# Editing a nanobody against a Prasinovirus GxxExxY protein

The target is a GxxExxY protein from an unclassified Prasinovirus.

Target sequence: MADLVRDVTQAVWTALGPGYSESVYHNAMEVALRKRGVPYETERIIPVTYDGHNVGNVRADIIIDNKIVIEIKSVSRMTEQFRIQIQKYMELTGCKEGYLVNFPTTDSVVHVEYIN

Starting nanobody binder, numbered sequentially along the chain: DVQLVESGGGSVQAGGSLRLSCAASGKTSSLAIMGWFRQAPGKEREGVAAGNTNYDYTYYADSVKGRFTVSLDNAENTVYLQMNSLKPEDTALYYCAAATESGTLREIFSVFDYWGQGTQVTVSS

Modelled complex:
């Protein structure tokens, strides 16, 4: 699975490069997954509860096999907040693996970070 | 351009096991996902299991989870369905299927373009 996420991310970056919105990279990753025969969920809505009440929803970008959550960013600098976010999504979904993916805003190296 | 040939069907008593095989030939390098379907008399064909050709992904219908296992041998271009703890309701014509792309998880059994002729599985009580 780590090889899958890295391969998909690199293929998208090699083809597109910098300069697109986060949603463009997200959609391209979906195409790359389909061409590799990998079924996926996209934009899963996850309710957040407080004391038995729904207090909001979060949205996971890509989920594979109820085991892997992928969160896609397109920012110049990664932050600890992004790691906290994906860890929370893993907790809420029961996914045991997370991949934090960043498509840089300039001509730089794509980032794929494994979170367990 | 892709041909699929199933084998391994037969009759077995409830609780027994069978292993289905499906050999793919032709332009098999384009295949991304393979799977199994079944159709019982008087019922619609339904997806049973699917497996990826390049990664360790598998998906199962709820009715067969824990009893059936799909596996692929890429060197032989063959997909298998190991069926354990068989029940009379598993009686059906089983089809092998393949596709060059997947879709979302909701579309997993809707993407298949290539089909075998089927192999009969009969489970007696």
């Amino acid at each position: 699975m780590a090889d899958l996420v890295r391969d998909v991310t690199q293929a998208v970056w090699t083809a597109l490069g910098p300069g697109y919105s986060e949603s463009v990279y997200h959609n391209a990753m979906e195409v790359a997954l389909r061409k590799r025969g990998v079924p996926y969920e996209t934009e899963r809505i996850i309710p957040v509860t407080y004391d038995g009440h729904n207090v909001g929803n979060v949205r996971a970008d890509i989920i594979i096999d109820n085991k892997i959550v992928i969160e896609i960013k397109s920012v110049s600098r990664m932050t600890e907040q992004f790691r906290i976010q994906i860890q929370k999504y893993m907790e809420l979904t029961g996914c045991k693996e997370g991949y934090l993916v960043n498509f840089p805003t300039t001509d730089s190296v794509v980032h794929v970070e494994y979170i367990n | 351009d892709v041909q699929l040939v199933e084998s391994g069907g037969g009759s077995v008593q409830a609780g027994g096991s069978l292993r289905l095989s499906c050999a793919a030939s032709g332009k098999t390098s384009s295949l991304a996902i393979m799977g199994w379907f079944r159709q019982a008399p008087g019922k619609e064909r339904e997806g049973v299991a699917a497996g990826n050709t390049n990664y360790d992904y598998t998906y199962y219908a709820d009715s067969v989870k824990g009893r059936f296992t799909v596996s692929l041998d890429n060197a032989e271009n063959t997909v298998y369905l190991q069926m354990n703890s068989l029940k009379p309701e598993d009686t059906a014509l089983y089809y092998c299927a393949a596709a060059t792309e997947s879709g979302t998880l909701r579309e997993i059994f809707s993407v298949f373009d290539y089909w075998g002729q089927g192999t009969q599985v009969t489970v007696s009580s």

Every structure and binding outcome here comes from computation rather than experiment.

## Gly103Asp/Leu105Glu

In the binder's CDR3, Gly103 grazes target Arg34 and Val38 through Tyr40, while Leu105 makes a backbone hydrogen bond with Tyr40 and packs against Glu41. True or false: compared with the parent (the best design so far), Gly103Asp/Leu105Glu changes predicted binding very little.

False; it deteriorates sharply, and no reliable pose emerges. Added negative charge near Glu41 may be responsible.

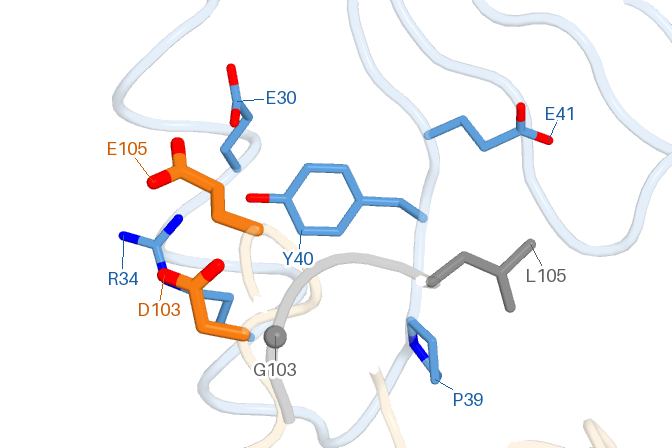
Gly103Asp/Leu105Glu overlaid on the parent's pose near target Arg34 and Glu41, with old side chains gray, new ones orange and target residues blue. These views use one predicted model apiece and draw its polar contacts as dashes; the text goes by what most predictions agree on, which may be fewer bonds.

## Ile33Gly/Asn52Arg

Binder Ile33, in CDR1, brushes target Gly37 and Pro39; Asn52, in CDR2, hydrogen-bonds to the backbone of Arg36 and Gly37. Is predicted binding preserved in the Ile33Gly/Asn52Arg variant?

No, it is greatly reduced, and the model cannot place the binder confidently. Arginine may be too long here, though losing isoleucine could also matter.

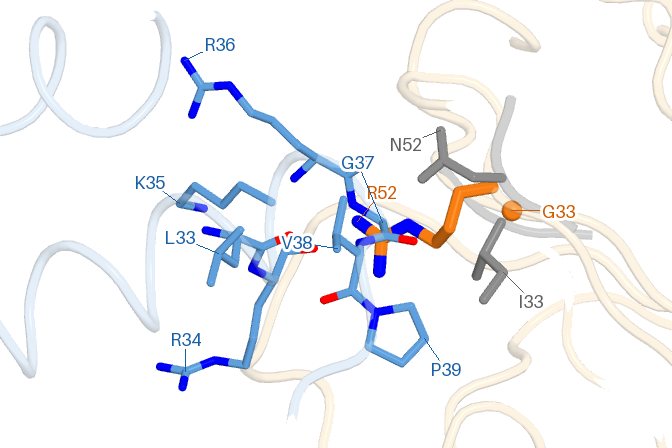
Ile33Gly/Asn52Arg overlaid on the parent's pose near target Arg36, Gly37 and Pro39.

## Tyr55Ile/Leu105Phe

The binder's CDR2 residue Tyr55 rests on target Leu4 and Arg36, and Leu105 meets Tyr40 and Glu41. Before we order Tyr55Ile/Leu105Phe, does it hurt predicted binding?

Yes, binding suffers. Ile55 finds no steady contact, and Phe105 keeps the backbone bond to Tyr40 but leaves Glu41. Either loss could contribute.

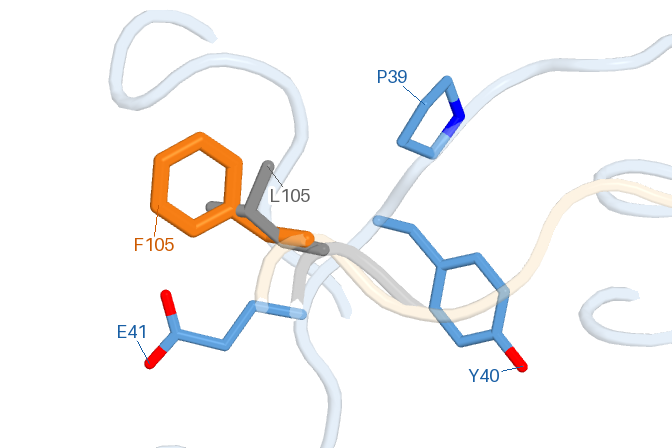
Leu105Phe beside target Pro39, Tyr40 and Glu41.

## Tyr57Ile

Binder Tyr57, in CDR2, lies against target Pro39 and Asp65. Does Tyr57Ile bring stronger predicted binding than the parent's?

Yes, stronger binding results, and this variant becomes the parent. Ile57 packs against Met1 and Val38 instead, suggesting that a compact, branched side chain suits this hydrophobic patch better than a phenol ring.

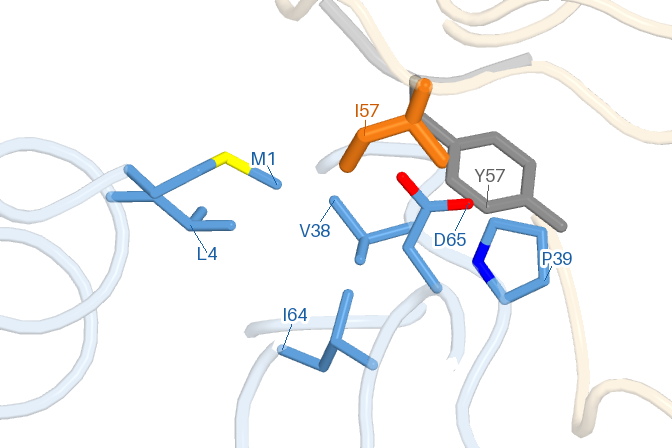
Tyr57Ile among target Met1, Val38, Pro39 and Asp65.

## Tyr55Asn/Ser102Tyr

Binder Tyr55 now touches target Leu4 and Val38. Ser102, in CDR3, bonds backbone to backbone with Arg34, hydrogen-bonds to Val38's backbone and packs against Gly37 and Pro39. Is Tyr55Asn/Ser102Tyr a predicted upgrade?

No, a steep downgrade, with no dependable pose. A ring probably crowds serine's snug site, while asparagine offers less hydrophobic surface at 55.

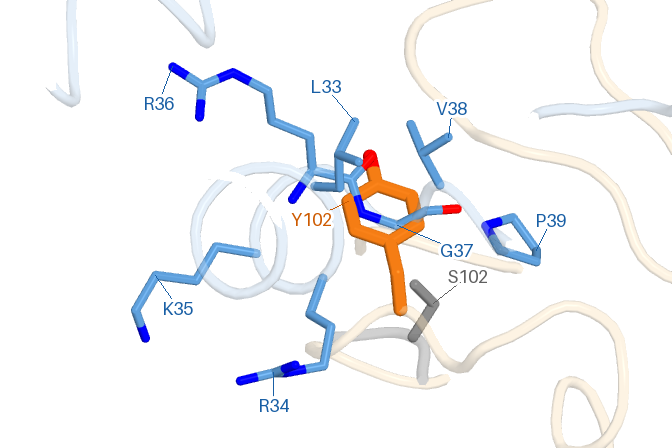
Ser102Tyr overlaid on the parent's pose near target Arg34, Gly37 and Val38.

## Glu101Trp/Ser102Glu

Binder Glu101, in CDR3, packs against target Arg34 and forms a salt bridge with Lys35; Ser102 holds the adjoining loop. True or false: Glu101Trp/Ser102Glu changes predicted binding very little.

False; it deteriorates badly, leaving the pose uncertain. Tryptophan cannot form the salt bridge, and glutamate may not fit at 102.

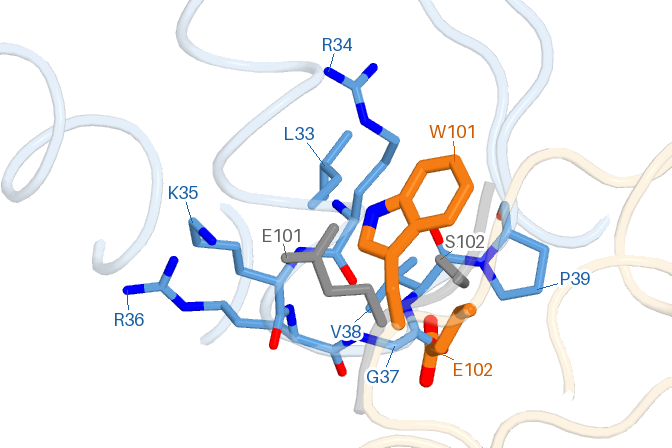
Glu101Trp/Ser102Glu overlaid on the parent's pose near target Arg34, Lys35 and Val38.

## Asn52Trp

Binder Asn52 hydrogen-bonds to target Arg36 and Gly37, where a helix turns into a loop. Is predicted binding preserved with Asn52Trp?

No, it is severely reduced, and no convincing pose remains. This lone edit suggests there is little room against the target's backbone here.

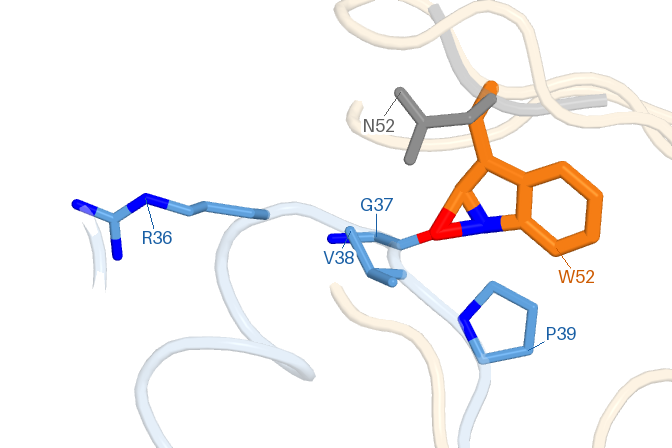
Asn52Trp beside target Arg36 and Gly37.

## Ile33Leu/Ser102Ala

Binder Ile33 skims target Gly37 and Pro39, while Ser102 bonds to Arg34 and Val38. Would Ile33Leu/Ser102Ala hurt predicted binding?

Yes, binding suffers. Leu33 packs against Gly37, and Ala102 keeps the Arg34 bond but loses the one to Val38. The missing hydroxyl is a plausible cause, though it is not tested alone.

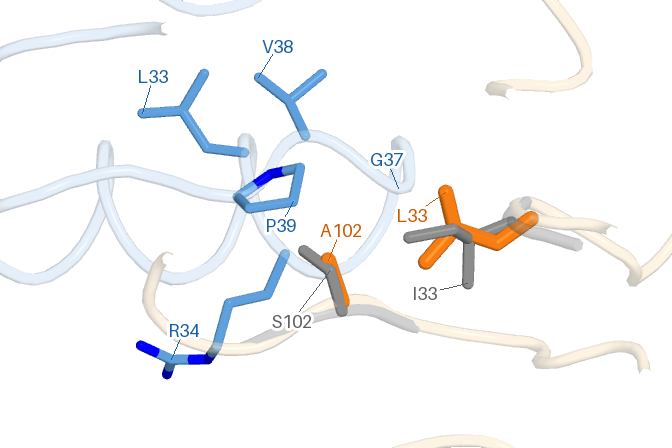
Ile33Leu/Ser102Ala near target Gly37, Val38 and Pro39.

## Gly103Ala/Leu105Thr

Binder Gly103 only skirts the target, while Leu105 pairs with Tyr40's backbone and leans on Glu41. Does Gly103Ala/Leu105Thr strengthen predicted binding?

Yes, it does, and both edits carry forward. Thr105 retains those contacts and adds packing against Pro39 and Tyr40; Ala103 still makes only glancing contact. Elsewhere, binder Ile33 gains Pro39, and Ile57 gains Ile64 and Asp65. Threonine may favor an extended backbone and alanine may stiffen CDR3, but their contributions cannot be separated.

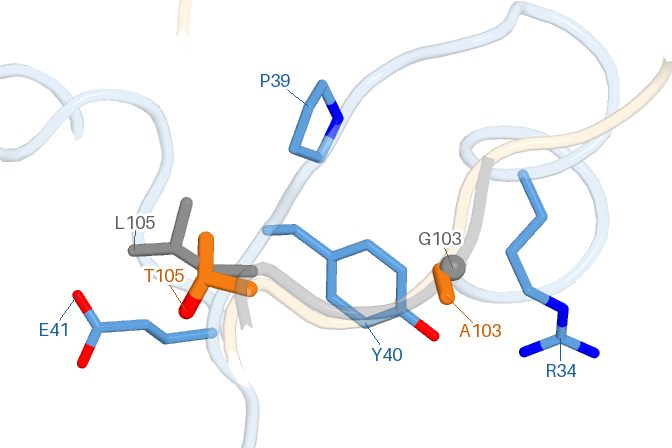
Gly103Ala/Leu105Thr beside target Pro39, Tyr40 and Glu41.

## Ile57Leu/Thr104Val

Binder Ile57 contacts target Met1, Val38, Ile64 and Asp65, and Thr104, in CDR3, rests on Tyr40. Is Ile57Leu/Thr104Val a predicted upgrade?

No, a major downgrade. Leu57 loses Ile64 and Asp65, Val104 hardly reaches Tyr40, and binder Ile33 and Thr105 slip off Pro39. Even conservative swaps can apparently disturb this fit.

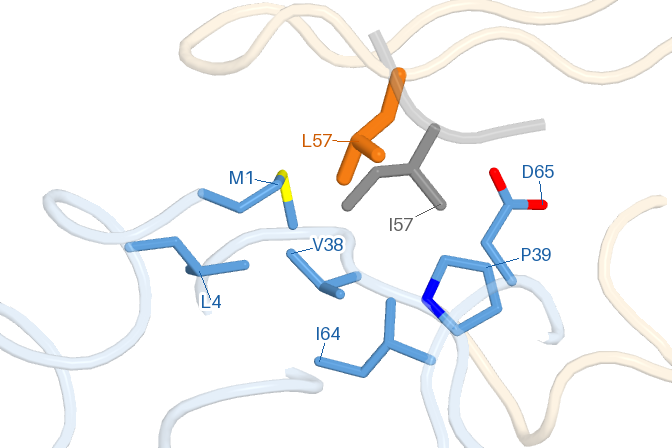
Ile57Leu among target Met1, Val38, Ile64 and Asp65.

## Thr58Asn/Ser102Val

Binder Thr58, in CDR2, grazes target Asp65, and Ser102 bonds to Arg34 and Val38. True or false: Thr58Asn/Ser102Val changes predicted binding very little.

False; it deteriorates greatly. Asn58 has no lasting contact, Val102 loses the hydrogen bond to Val38, and binder Tyr55 and Ile57 also leave Val38. Suspicion again falls on the missing hydroxyl.

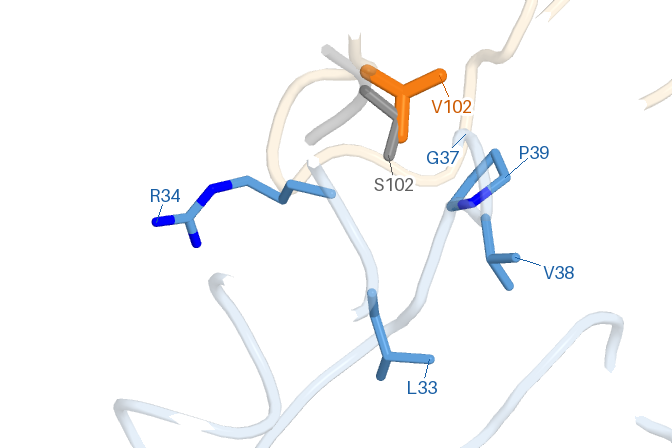
Ser102Val beside target Arg34, Gly37 and Val38.

## Ile108Leu

Binder Ile108, in CDR3, packs against target Pro39. Is predicted binding preserved with Ile108Leu?

Yes, essentially preserved, and the parent stays. Leucine covers the same proline, so either hydrophobic shape seems adequate.

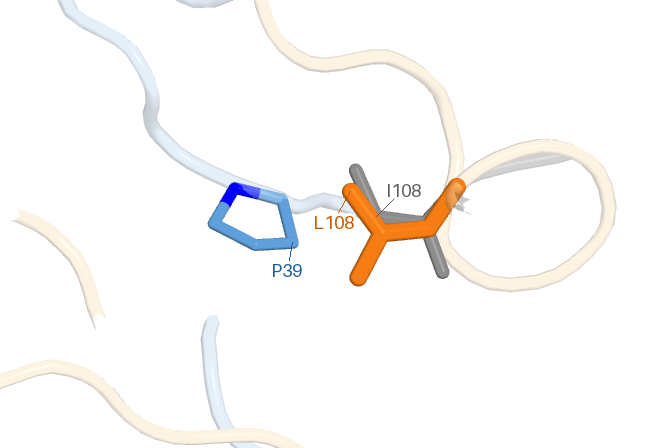
Ile108Leu beside target Pro39.

## Asn52Ser/Ser110Lys

Binder Asn52 bonds to the backbone of target Arg36 and Gly37 and packs against Gly37; Ser110, in CDR3, has no steady contact. Before we order Asn52Ser/Ser110Lys, does it hurt predicted binding?

No, it actually helps, making this the new parent. Ser52 keeps asparagine's contacts, and binder Asn54 gains a hydrogen bond to Arg36's backbone. The smaller residue may let CDR2 settle in, though Lys110 could contribute without steadily touching the target.

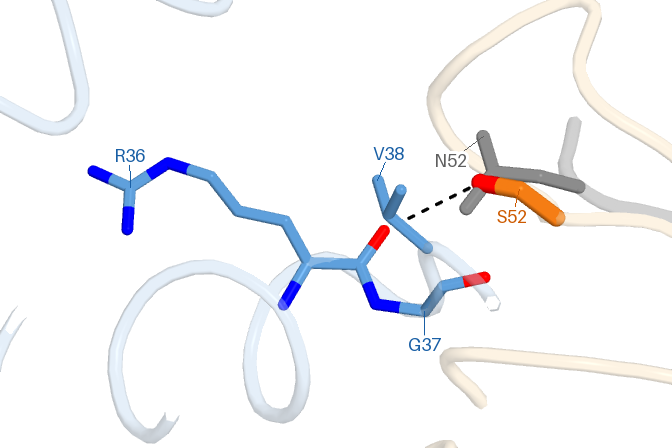
Asn52Ser beside target Arg36 and Gly37.

## Ile33Met/Ile108Leu

Binder Ile33 and Ile108 both lie against target Pro39. Does Ile33Met/Ile108Leu bring stronger predicted binding?

No; it roughly matches the parent, which stays. Both retain Pro39 and Met33 adds Gly37. Binder Ala103 gains a backbone bond to Tyr40, but Ser52 loses its Arg36 bond and Ile57 trades Val38 and Ile64 for Pro39. Gains and losses may cancel.

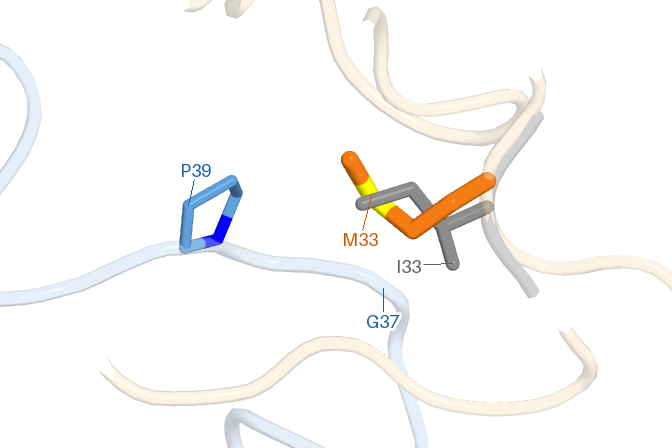
Ile33Met beside target Gly37 and Pro39.

## Ser102Leu/Thr105Ile

Binder Ser102 hydrogen-bonds to target Arg34 and Val38, while Thr105 meets Pro39 and Tyr40. Is Ser102Leu/Thr105Ile a predicted upgrade?

No, a large downgrade, without a trustworthy pose. Both edits replace a small hydroxyl-bearing side chain with a larger hydrocarbon, probably crowding the target's loop.

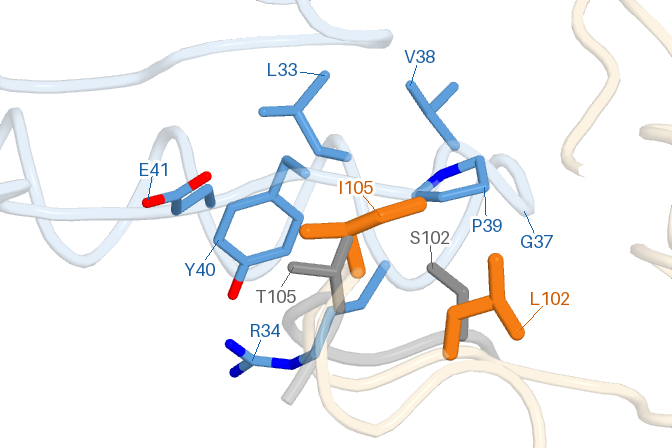
Ser102Leu/Thr105Ile along target Arg34 and Val38 through Glu41.

## Ser52Gly/Ile108Leu

Binder Ser52 bonds to target Arg36 and Gly37, and Ile108 covers Pro39. True or false: Ser52Gly/Ile108Leu changes predicted binding very little.

True, and the parent stays. Leu108 keeps Pro39, but Gly52 merely brushes Gly37, and binder Asn54 loses its Arg36 bond. Small size at 52 apparently matters more than hydrogen bonding.

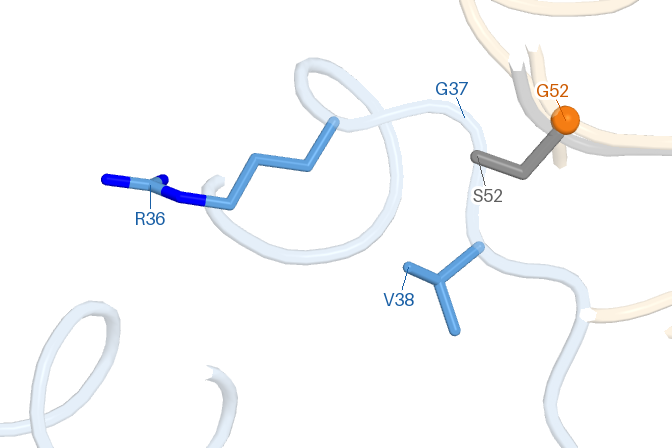
Ser52Gly beside target Arg36 and Gly37.

## Asn54Asp/Ser102Leu

Binder Asn54, in CDR2, bonds to target Arg36's backbone, and Ser102 to Arg34 and Val38. Is predicted binding preserved with Asn54Asp/Ser102Leu?

No, it is much reduced, with no confident placement. Aspartate's side chain cannot donate a hydrogen bond, but leucine at 102 may be reason enough.

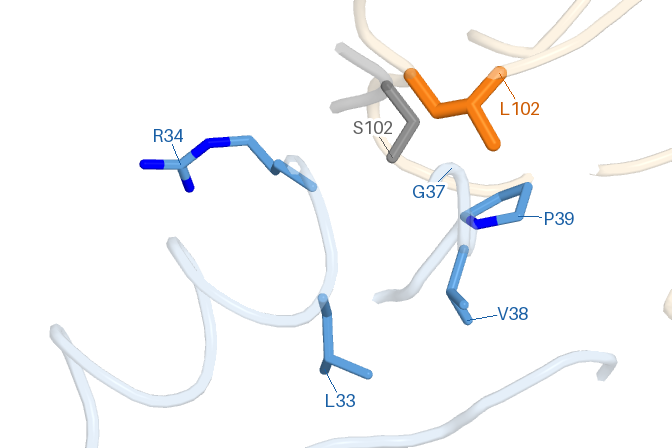
Ser102Leu beside target Arg34, Gly37 and Val38.

## What this target wants

The best design carries Asn52Ser/Tyr57Ile/Gly103Ala/Leu105Thr/Ser110Lys. Its interface is confidently modelled, and its predicted binding is far better than the starting nanobody's.

Final sequence: DVQLVESGGGSVQAGGSLRLSCAASGKTSSLAIMGWFRQAPGKEREGVAAGSTNYDITYYADSVKGRFTVSLDNAENTVYLQMNSLKPEDTALYYCAAATESATTREIFKVFDYWGQGTQVTVSS

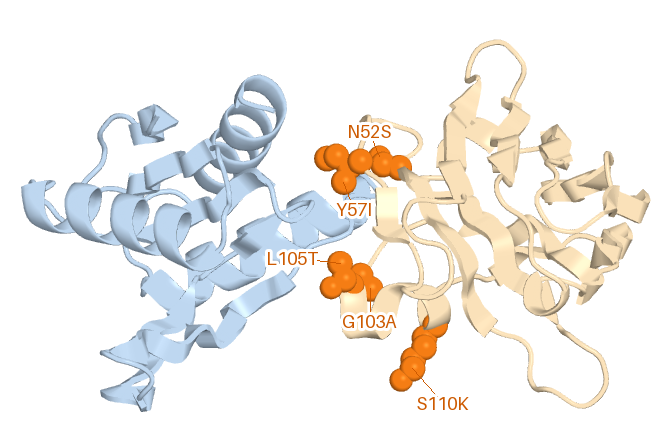
The final complex, with the target pale blue, the binder pale orange and side chains that differ from the start as orange spheres.

The predictions favor a close fit to the target's helix end and loop, from Arg34 to Tyr40. In the binder's CDR3, they favor Glu101 opposite Lys35, Ser102 bonding to the target's backbone, and threonines at 104 and 105 against Tyr40, with Ala103 before them. Every variant replacing Ser102 fares worse, although each carries a second edit.

In CDR2, they favor a small residue at 52, Asn54 beside Arg36, and Tyr55 and Ile57 on the hydrophobic patch around target Met1, Leu4, Val38 and Ile64. Target Pro39 accepts some variety: isoleucine or methionine at binder position 33, and isoleucine or leucine at 108.

The predictions argue against bulk at binder position 52 and, from paired edits only, against added bulk or a lost hydroxyl at 102, acidic residues at 103 and 105, and giving up Tyr55 or the Glu101 salt bridge.